The target was the terminase small subunit from Rhodospirillales, with the sequence: MAKLGARQERFCRQFVECANAAAAARAAGYSDRSSRLAGYRLLRMPRVAERIAQLQQETARSHCRDLDVLLGKLEAVFRQSCEDHQFHVAIRAVELQAKLAGMAPPRTPPALRSPLPRPSNDNDSNHNASNHQD

The starting design was a 71-residue minibinder with the sequence: SADDEFKRANVRRTRRLLRTAKEAMEILKREKREHPNASGAEKRANRKNQRAARELYKLTKRYLKAVKAQL

Here is the predicted structure of the unmutated complex.
Amino acid sequence: MAKLGARQERFCRQFVECANAAAAARAAGYSDRSSRLAGYRLLRMPRVAERIAQLQQETARSHCRDLDVLLGKLEAVFRQSCEDHQFHVAIRAVELQAKLAGMAPPRTPPALRSPLPRPSNDNDSNHNASNHQD
Amino acid sequence: SADDEFKRANVRRTRRLLRTAKEAMEILKREKREHPNASGAEKRANRKNQRAARELYKLTKRYLKAVKAQL
Repeated sequence: MAKLGARQERFCRQFVECANAAAAARAAGYSDRSSRLAGYRLLRMPRVAERIAQLQQETARSHCRDLDVLLGKLEAVFRQSCEDHQFHVAIRAVELQAKLAGMAPPRTPPALRSPLPRPSNDNDSNHNASNHQD
Repeated sequence: SADDEFKRANVRRTRRLLRTAKEAMEILKREKREHPNASGAEKRANRKNQRAARELYKLTKRYLKAVKAQL
């Protein structure tokens, strides 16, 4: 663990959340009168910069783990629902996986608000899926 | 870097989801084939679910292409 003081550690954790040196210094307990300068000086300290980078990596890895756990739970729901012939539940599970992974599932478009290209000879999959992703 | 790790993990997740969407399509086609005496409501639900699975497959395939291009 780095040899940062408690106030410096609080600054690092606050800066990772807000990316604002003055705000992070205020939140860490530096005075309002000097928080802008204190935040600037803190960011120039190698040990503070290193701690911030370490916290950013830890946060990214934790987020990835939490996402992978949720996607795994939804995969289990998908498979159990298919076994139970609850296919509407199975489709919802995959839709939620897509949303969590950063993909927006297609929505029924507003009929008069978006003059999107659409109808082809086939009403089923190719028509809707290919034109509404963008 | 952390940014590169996220991008590679995103490709991996997207590939897994693409396989799941394809499997959903295959399961629903098999369900239709194996239950020819299904009610009209069940047939309509199967058709709706097949459309949703196909749309998810196409979305995921397009998204996979985009996220691979970022590497």

All structures and binding effects described here were computed, and none was measured experimentally.

The first mutant changed glutamate 5 to aspartate and glutamate 23 to glutamine in the binder's first helix. With these substitutions, the predicted hold on the target was essentially unchanged. Glu5 had only grazed target Arg61, and Asp5 made no stable contact. Gln23 gave up the salt bridge from Glu23 to target Arg79 and merely brushed Arg79 and Phe78 in a shifted pose, suggesting that this charge pair was dispensable. The starting design remained the template, meaning the best design so far, from which each mutant was made and against which it was judged.

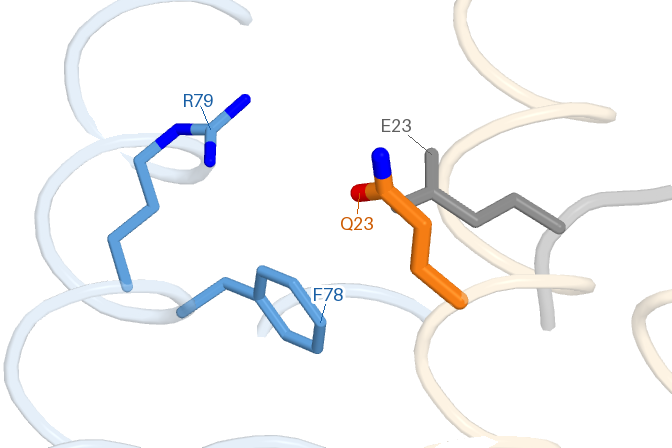
Glutamate 23 to glutamine beside target Phe78 and Arg79, with the old side chain in gray, the new one in orange and target residues in blue. The close-ups each come from a single predicted structure, whose polar contacts are dashed; only those that persist from model to model count as bonds in the text.

When arginine 62 was changed to lysine in the binder's second helix, predicted binding held steady. The pose shifted, but neither side chain engaged the target consistently, and the positive charge was conserved. The substitution was not retained.

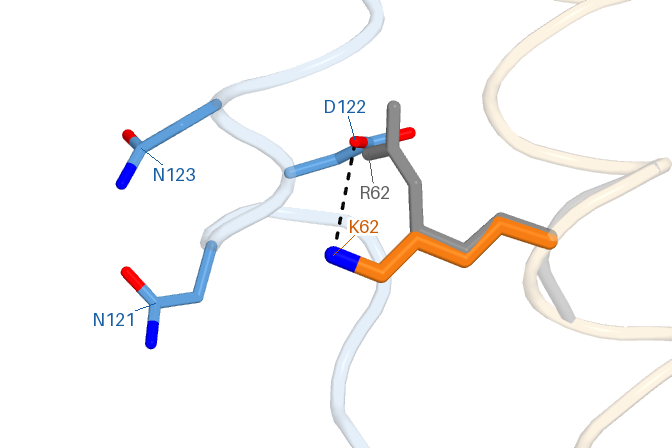
Arginine 62 to lysine, with the old binder superposed on the new pose and target Asn121, Asp122 and Asn123 shown.

Under the substitutions threonine 20 to lysine and leucine 59 to threonine, the modelled interface became far weaker. In the first helix, Thr20 had hydrogen-bonded to target Glu75 and rested against Phe78, while Leu59 in the second had contacted target Met103. The mutant could not be placed reliably. A long, charged lysine may have fitted poorly, or threonine may have offered the methionine too little nonpolar surface, but the effects were not separable.

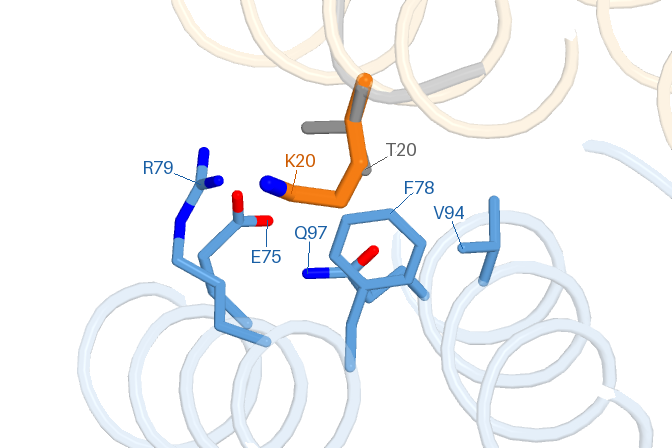
Threonine 20 to lysine, overlaid on the template pose with target Glu75, Phe78, Arg79, Val94 and Gln97.

With alanine 53 changed to leucine and leucine 56 to alanine, the binder's computed hold loosened sharply. In the second helix, Ala53 had just reached target Ile91, whereas Leu56 had packed against Val94 and Glu95. No dependable pose emerged. Moving the leucine back by a helical turn plausibly left a hydrophobic gap at one site, crowded the other, or both.

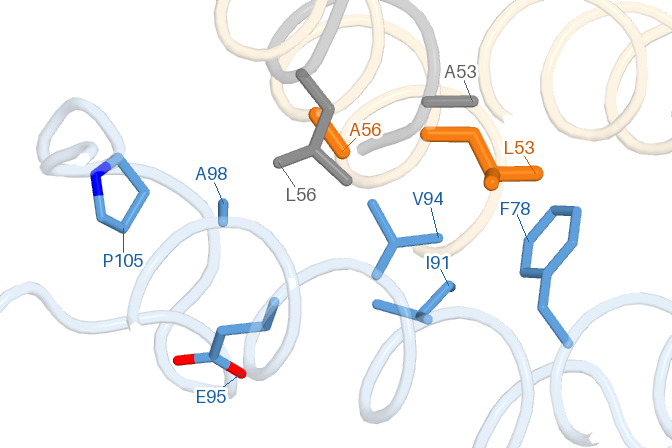
Leucine 56 to alanine and alanine 53 to leucine, with target Phe78, Ile91, Val94, Glu95, Ala98 and Pro105.

Changing alanine 24 to glycine and arginine 54 to lysine gave looser predicted binding. The methyl group of Ala24 had sat against target Phe78, but Gly24 made no lasting contact, and the binder adopted a different pose. Position 54 had no stable partner with either residue. Lost packing and the low helix propensity of glycine offered a plausible explanation, although neither substitution was tested alone.

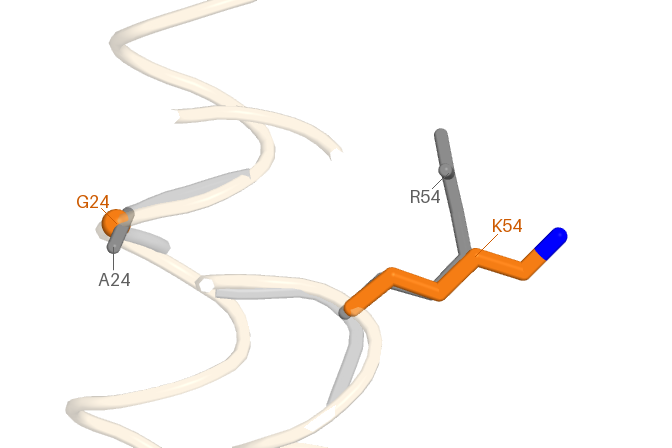
Alanine 24 to glycine and arginine 54 to lysine, with the old binder superposed on the new pose and no target residue near enough to show.

Under the substitution of arginine 13 to glutamate, the predicted interface became much weaker. Arg13, in the first helix, had lain along target Leu67 and Leu71 while forming a salt bridge with Asp68. The mutant had no well-defined placement. Glutamate probably shortened the nonpolar reach and set a negative charge against the aspartate.

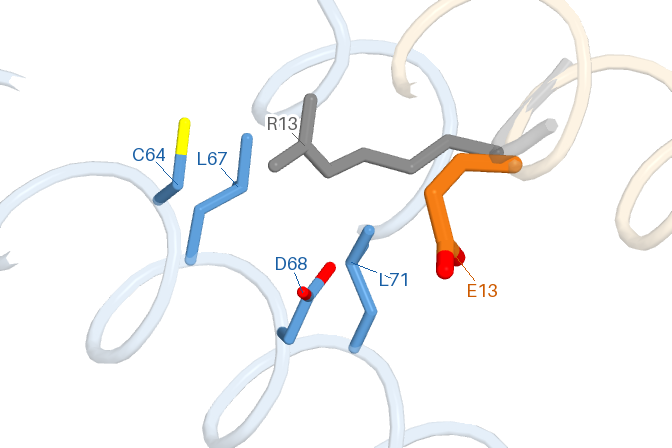
Arginine 13 to glutamate, overlaid on the template pose with target Cys64, Leu67, Asp68 and Leu71.

With leucine 59 changed to isoleucine, the modelled hold stayed about the same. The β-branched isomer only skimmed target Met103, against which leucine had packed, but the pose shifted and binder Phe6 gained contact with target Ala60. The loss and gain may have offset each other, and the template kept Leu59.

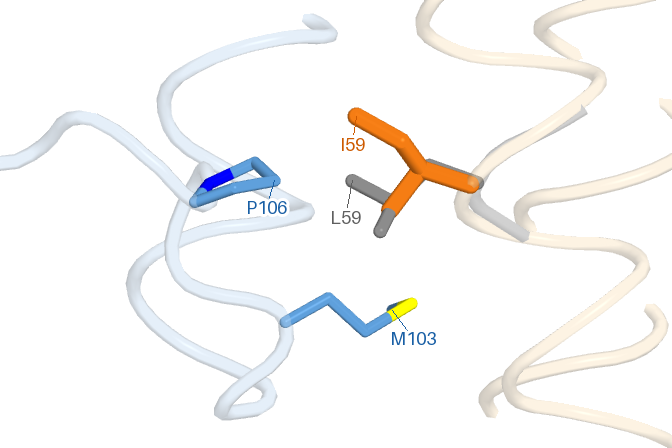
Leucine 59 to isoleucine near target Met103 and Pro106, with the old binder superposed on the new pose.

When alanine 2 was changed to histidine, predicted binding was far looser. Ala2 had rested against target Gln57 at the start of the binder's first helix, and the mutant yielded no trustworthy pose. The imidazole ring may have been too bulky there, although the modest original contact did not explain so large an effect.

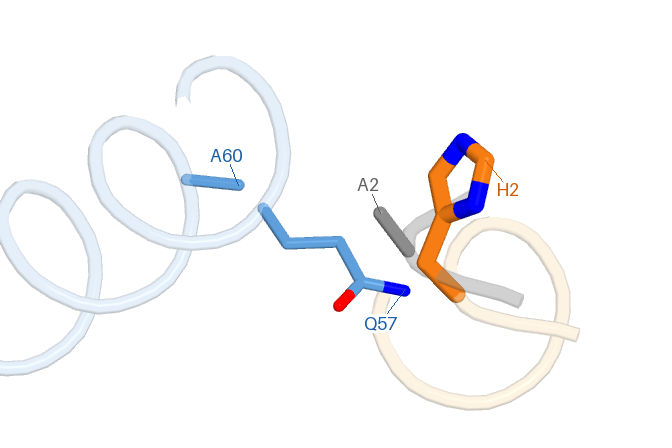
Alanine 2 to histidine, overlaid on the template pose with target Gln57 and Ala60.

Under the combination of arginine 13 to glutamate and glutamate 23 to lysine, the computed interface became far weaker. Both reversals would put like charges where salt bridges to target Asp68 and Arg79 had been, and the binder could not be positioned with confidence. Because Glu13 alone had already caused a large loss, the contribution of Lys23 remained unknown.

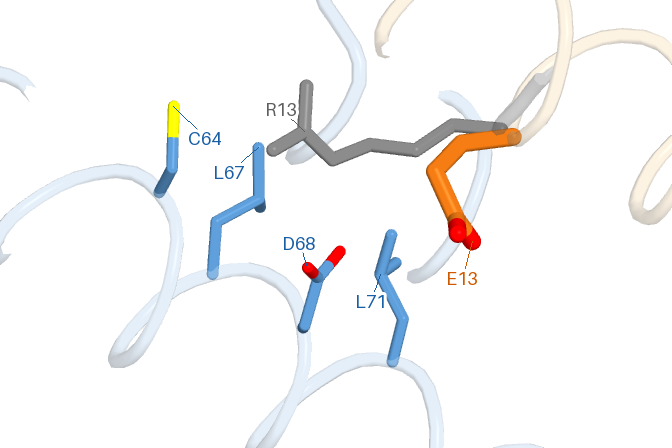
Arginine 13 to glutamate in the double mutant, overlaid on the template pose with target Cys64, Leu67, Asp68 and Leu71.

With glutamate 5 changed to leucine, the binder's predicted hold tightened. Where Glu5 had hardly reached target Arg61, Leu5 packed against both Gln57 and Arg61, presumably using the methylene groups of these polar side chains as a nonpolar surface. The pose shifted, and binder Arg13 gained a hydrogen bond to the backbone of target Cys64. This mutant became the template.

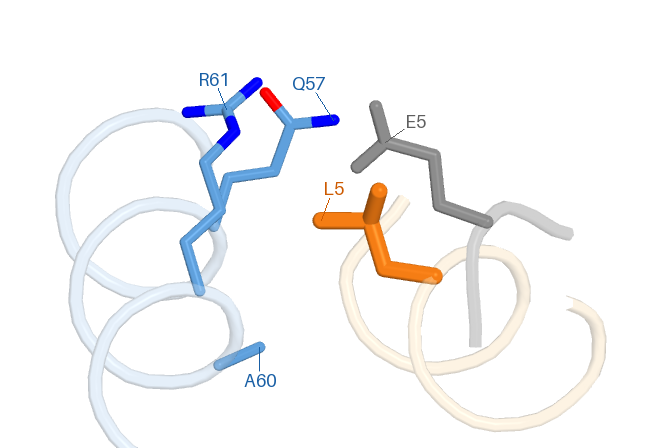
Glutamate 5 to leucine, with target Gln57, Ala60 and Arg61.

Changing tyrosine 63 to histidine in the second helix gave tighter predicted binding. Tyr63 had contacted target Gly102 and Met103 and hydrogen-bonded to the Gly102 backbone, whereas His63 kept only the Met103 packing. The contacts alone did not account for the gain, though the smaller ring may have suited the shifted pose. His63 joined Leu5 in the template.

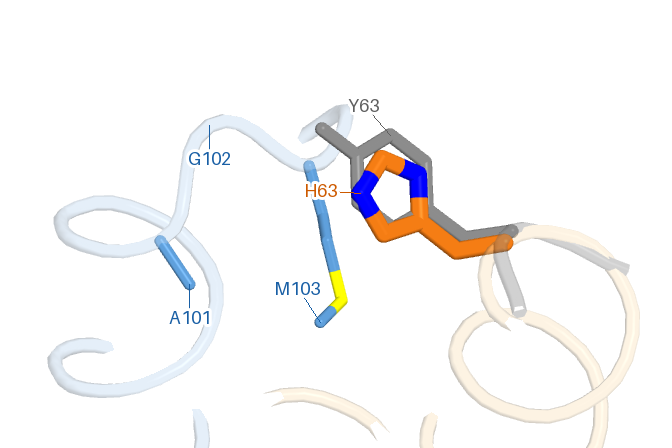
Tyrosine 63 to histidine, with target Ala101, Gly102 and Met103.

Under the substitution of alanine 66 to arginine, the modelled interface became neither stronger nor weaker. At this site near the binder's C terminus, neither residue made a persistent target contact, so the added charge apparently found no partner. The template was unchanged.

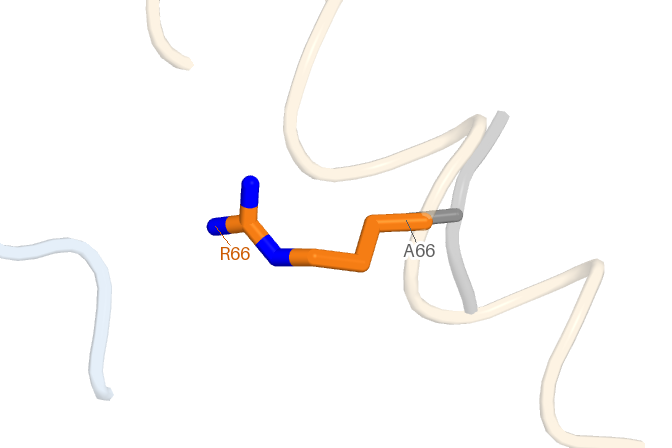
Alanine 66 to arginine, with no target residue near enough to show.

With alanine 24 changed to leucine and histidine 63 back to tyrosine, the computed hold loosened. Leu24 kept target Phe78 and added Ile91, while Tyr63 lay against target Gly102 instead of Met103. As the pose shifted, binder Phe6 reached the target's His63 and binder Ala52 settled against Ile91, but binder Leu59 and Thr60 both lost Met103. Uncovering this methionine may have outweighed the gains. Since the reversion undid an earlier improvement, the decline could not be assigned to Leu24.

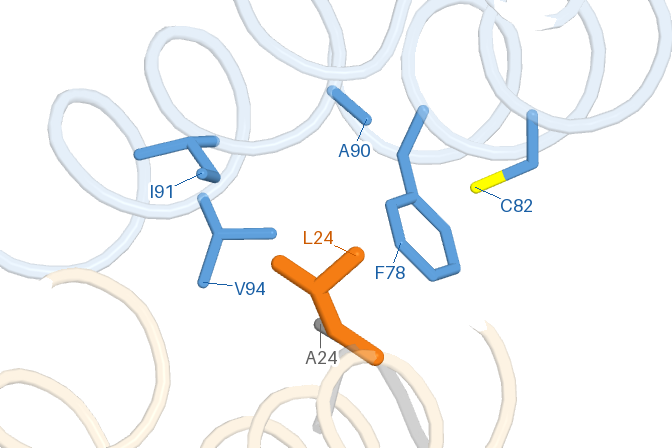
Alanine 24 to leucine, with target Phe78, Cys82, Ala90, Ile91 and Val94.

When arginine 13 was changed to methionine, predicted binding was looser. Met13 preserved the packing against target Leu67 and Leu71 but lost the Asp68 salt bridge and the hydrogen bond to the Cys64 backbone. Binder Ala9 gained contact with Cys64, while binder Thr20 lost its bond to target Glu75. The penalty was milder than that of glutamate in the earlier template, suggesting that both the aliphatic stem and the charged tip of arginine contributed.

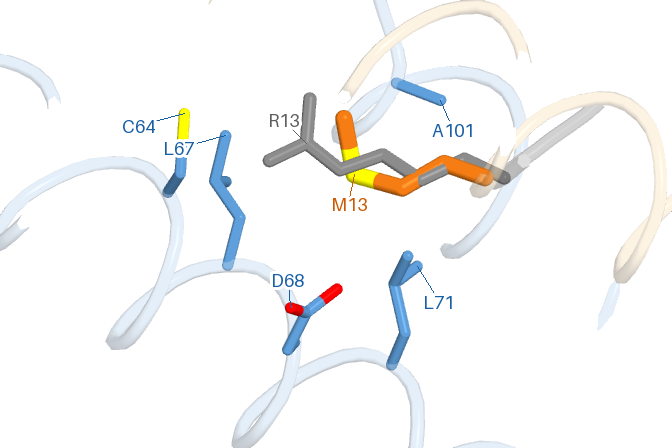
Arginine 13 to methionine, with target Cys64, Leu67, Asp68, Leu71 and Ala101.

Under the substitution of alanine 52 to tyrosine, the predicted strength of the interface stayed about the same. From the second helix, Ala52 had lightly touched target Ile91 and Glu95. Tyr52 packed against both, reached Pro106 and Thr108, and hydrogen-bonded to Glu95 and the Pro106 backbone. Binder Leu28 also met Ile91 in the shifted pose. The cost of burying polar groups or ordering the target's loop may have cancelled these additions, and tyrosine was not carried forward.

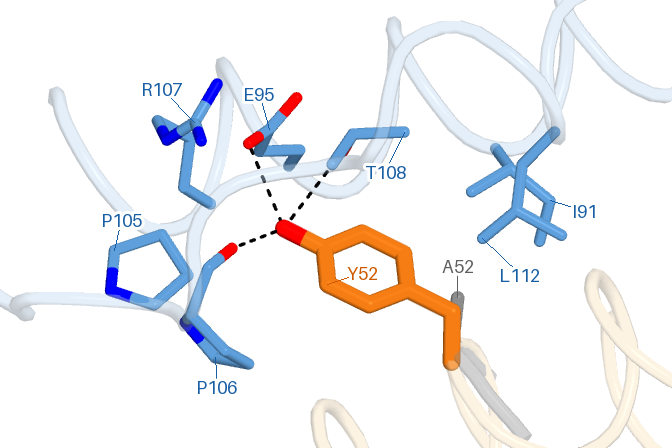
Alanine 52 to tyrosine, with the old binder superposed on the new pose and target Ile91, Glu95, Pro105, Pro106, Arg107, Thr108 and Leu112 shown.

With phenylalanine 6 changed to leucine and alanine 52 to lysine, the modelled hold tightened. Phe6 had contacted target Ala60 and Cys64, whereas Leu6 kept only Ala60, and Lys52 turned a marginal contact with target Ile91 into packing. Elsewhere, binder Ala2 gained packing against target Gln57, as did binder Arg13 against Cys64. The smaller leucine may have let the first helix settle, or the lysine stem may have helped, but neither effect was isolated. Both substitutions entered the template.

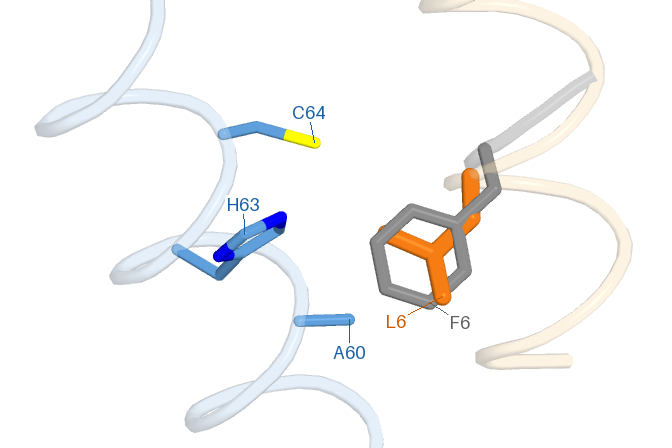
Phenylalanine 6 to leucine, with target Ala60, His63 and Cys64.

Changing leucine 17 to isoleucine in the first helix left predicted binding steady. Ile17 retained target Gln97 and Met103 but lost Ala98. Binder Leu5 gained contact with target Gln57, and target Glu75 exchanged its hydrogen bond with binder Thr20 for a salt bridge with binder Arg16. These changes appeared to balance, and Leu17 was kept.

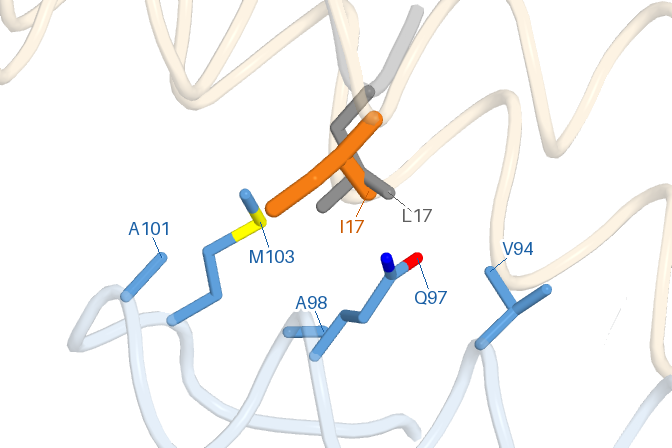
Leucine 17 to isoleucine, with target Val94, Gln97, Ala98, Ala101 and Met103.

Under the substitution of alanine 9 to leucine, the computed interface became weaker. Leu9 packed against target Cys64, which alanine had only grazed, but binder Ala2 lost target Gln56 and Gln57. The larger side chain may have propped the start of the first helix away from the target.

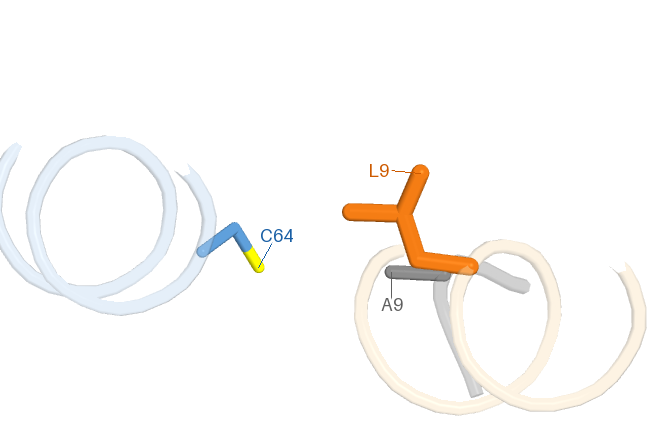
Alanine 9 to leucine, with target Cys64.

The best design overall combined glutamate 5 to leucine, phenylalanine 6 to leucine, alanine 52 to lysine and tyrosine 63 to histidine. It had a confidently modelled interface and was predicted to bind far better than the starting design. Its sequence was: SADDLLKRANVRRTRRLLRTAKEAMEILKREKREHPNASGAEKRANRKNQRKARELYKLTKRHLKAVKAQL

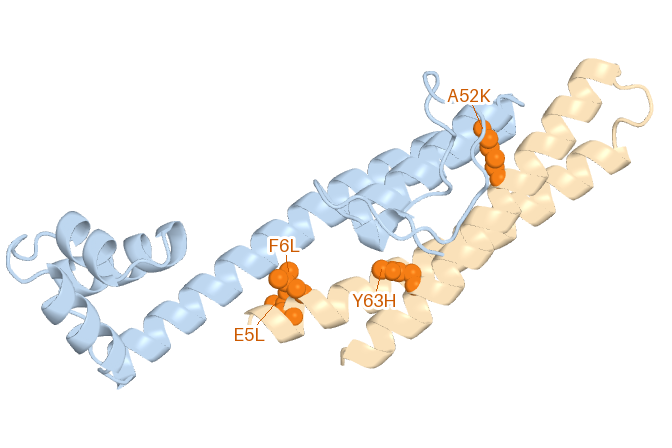
The whole final complex, with the target in pale blue, the binder in pale orange and side chains that differ from the start as orange spheres.

Overall, the predictions favored a first helix with alanine at binder positions 2 and 9, leucine at 5, and arginine at 13 to span target Cys64, Leu67 and Leu71 and pair with Asp68. Further along, binder Thr20 and Ala24 covered target Phe78, and the untested Ile27, Leu28 and Glu31 covered target Phe87. On the second helix, the favored arrangement placed Leu56 against target Val94 and Glu95 and gathered Leu59, Thr60 and His63, along with binder Thr14 and Leu17, around target Met103. Binder Leu6 and Lys52 were favored as a pair. Isoleucine was tolerated at 17 and 59, as were the substitutions at 62 and 66 and glutamine at 23. The predictions disfavored replacing Arg13 with an acidic or neutral residue, adding bulk at 2 or 9, and paired substitutions that disturbed the residues facing target Phe78, Val94 or Met103. Extra contacts from a larger side chain were not by themselves enough to improve predicted binding.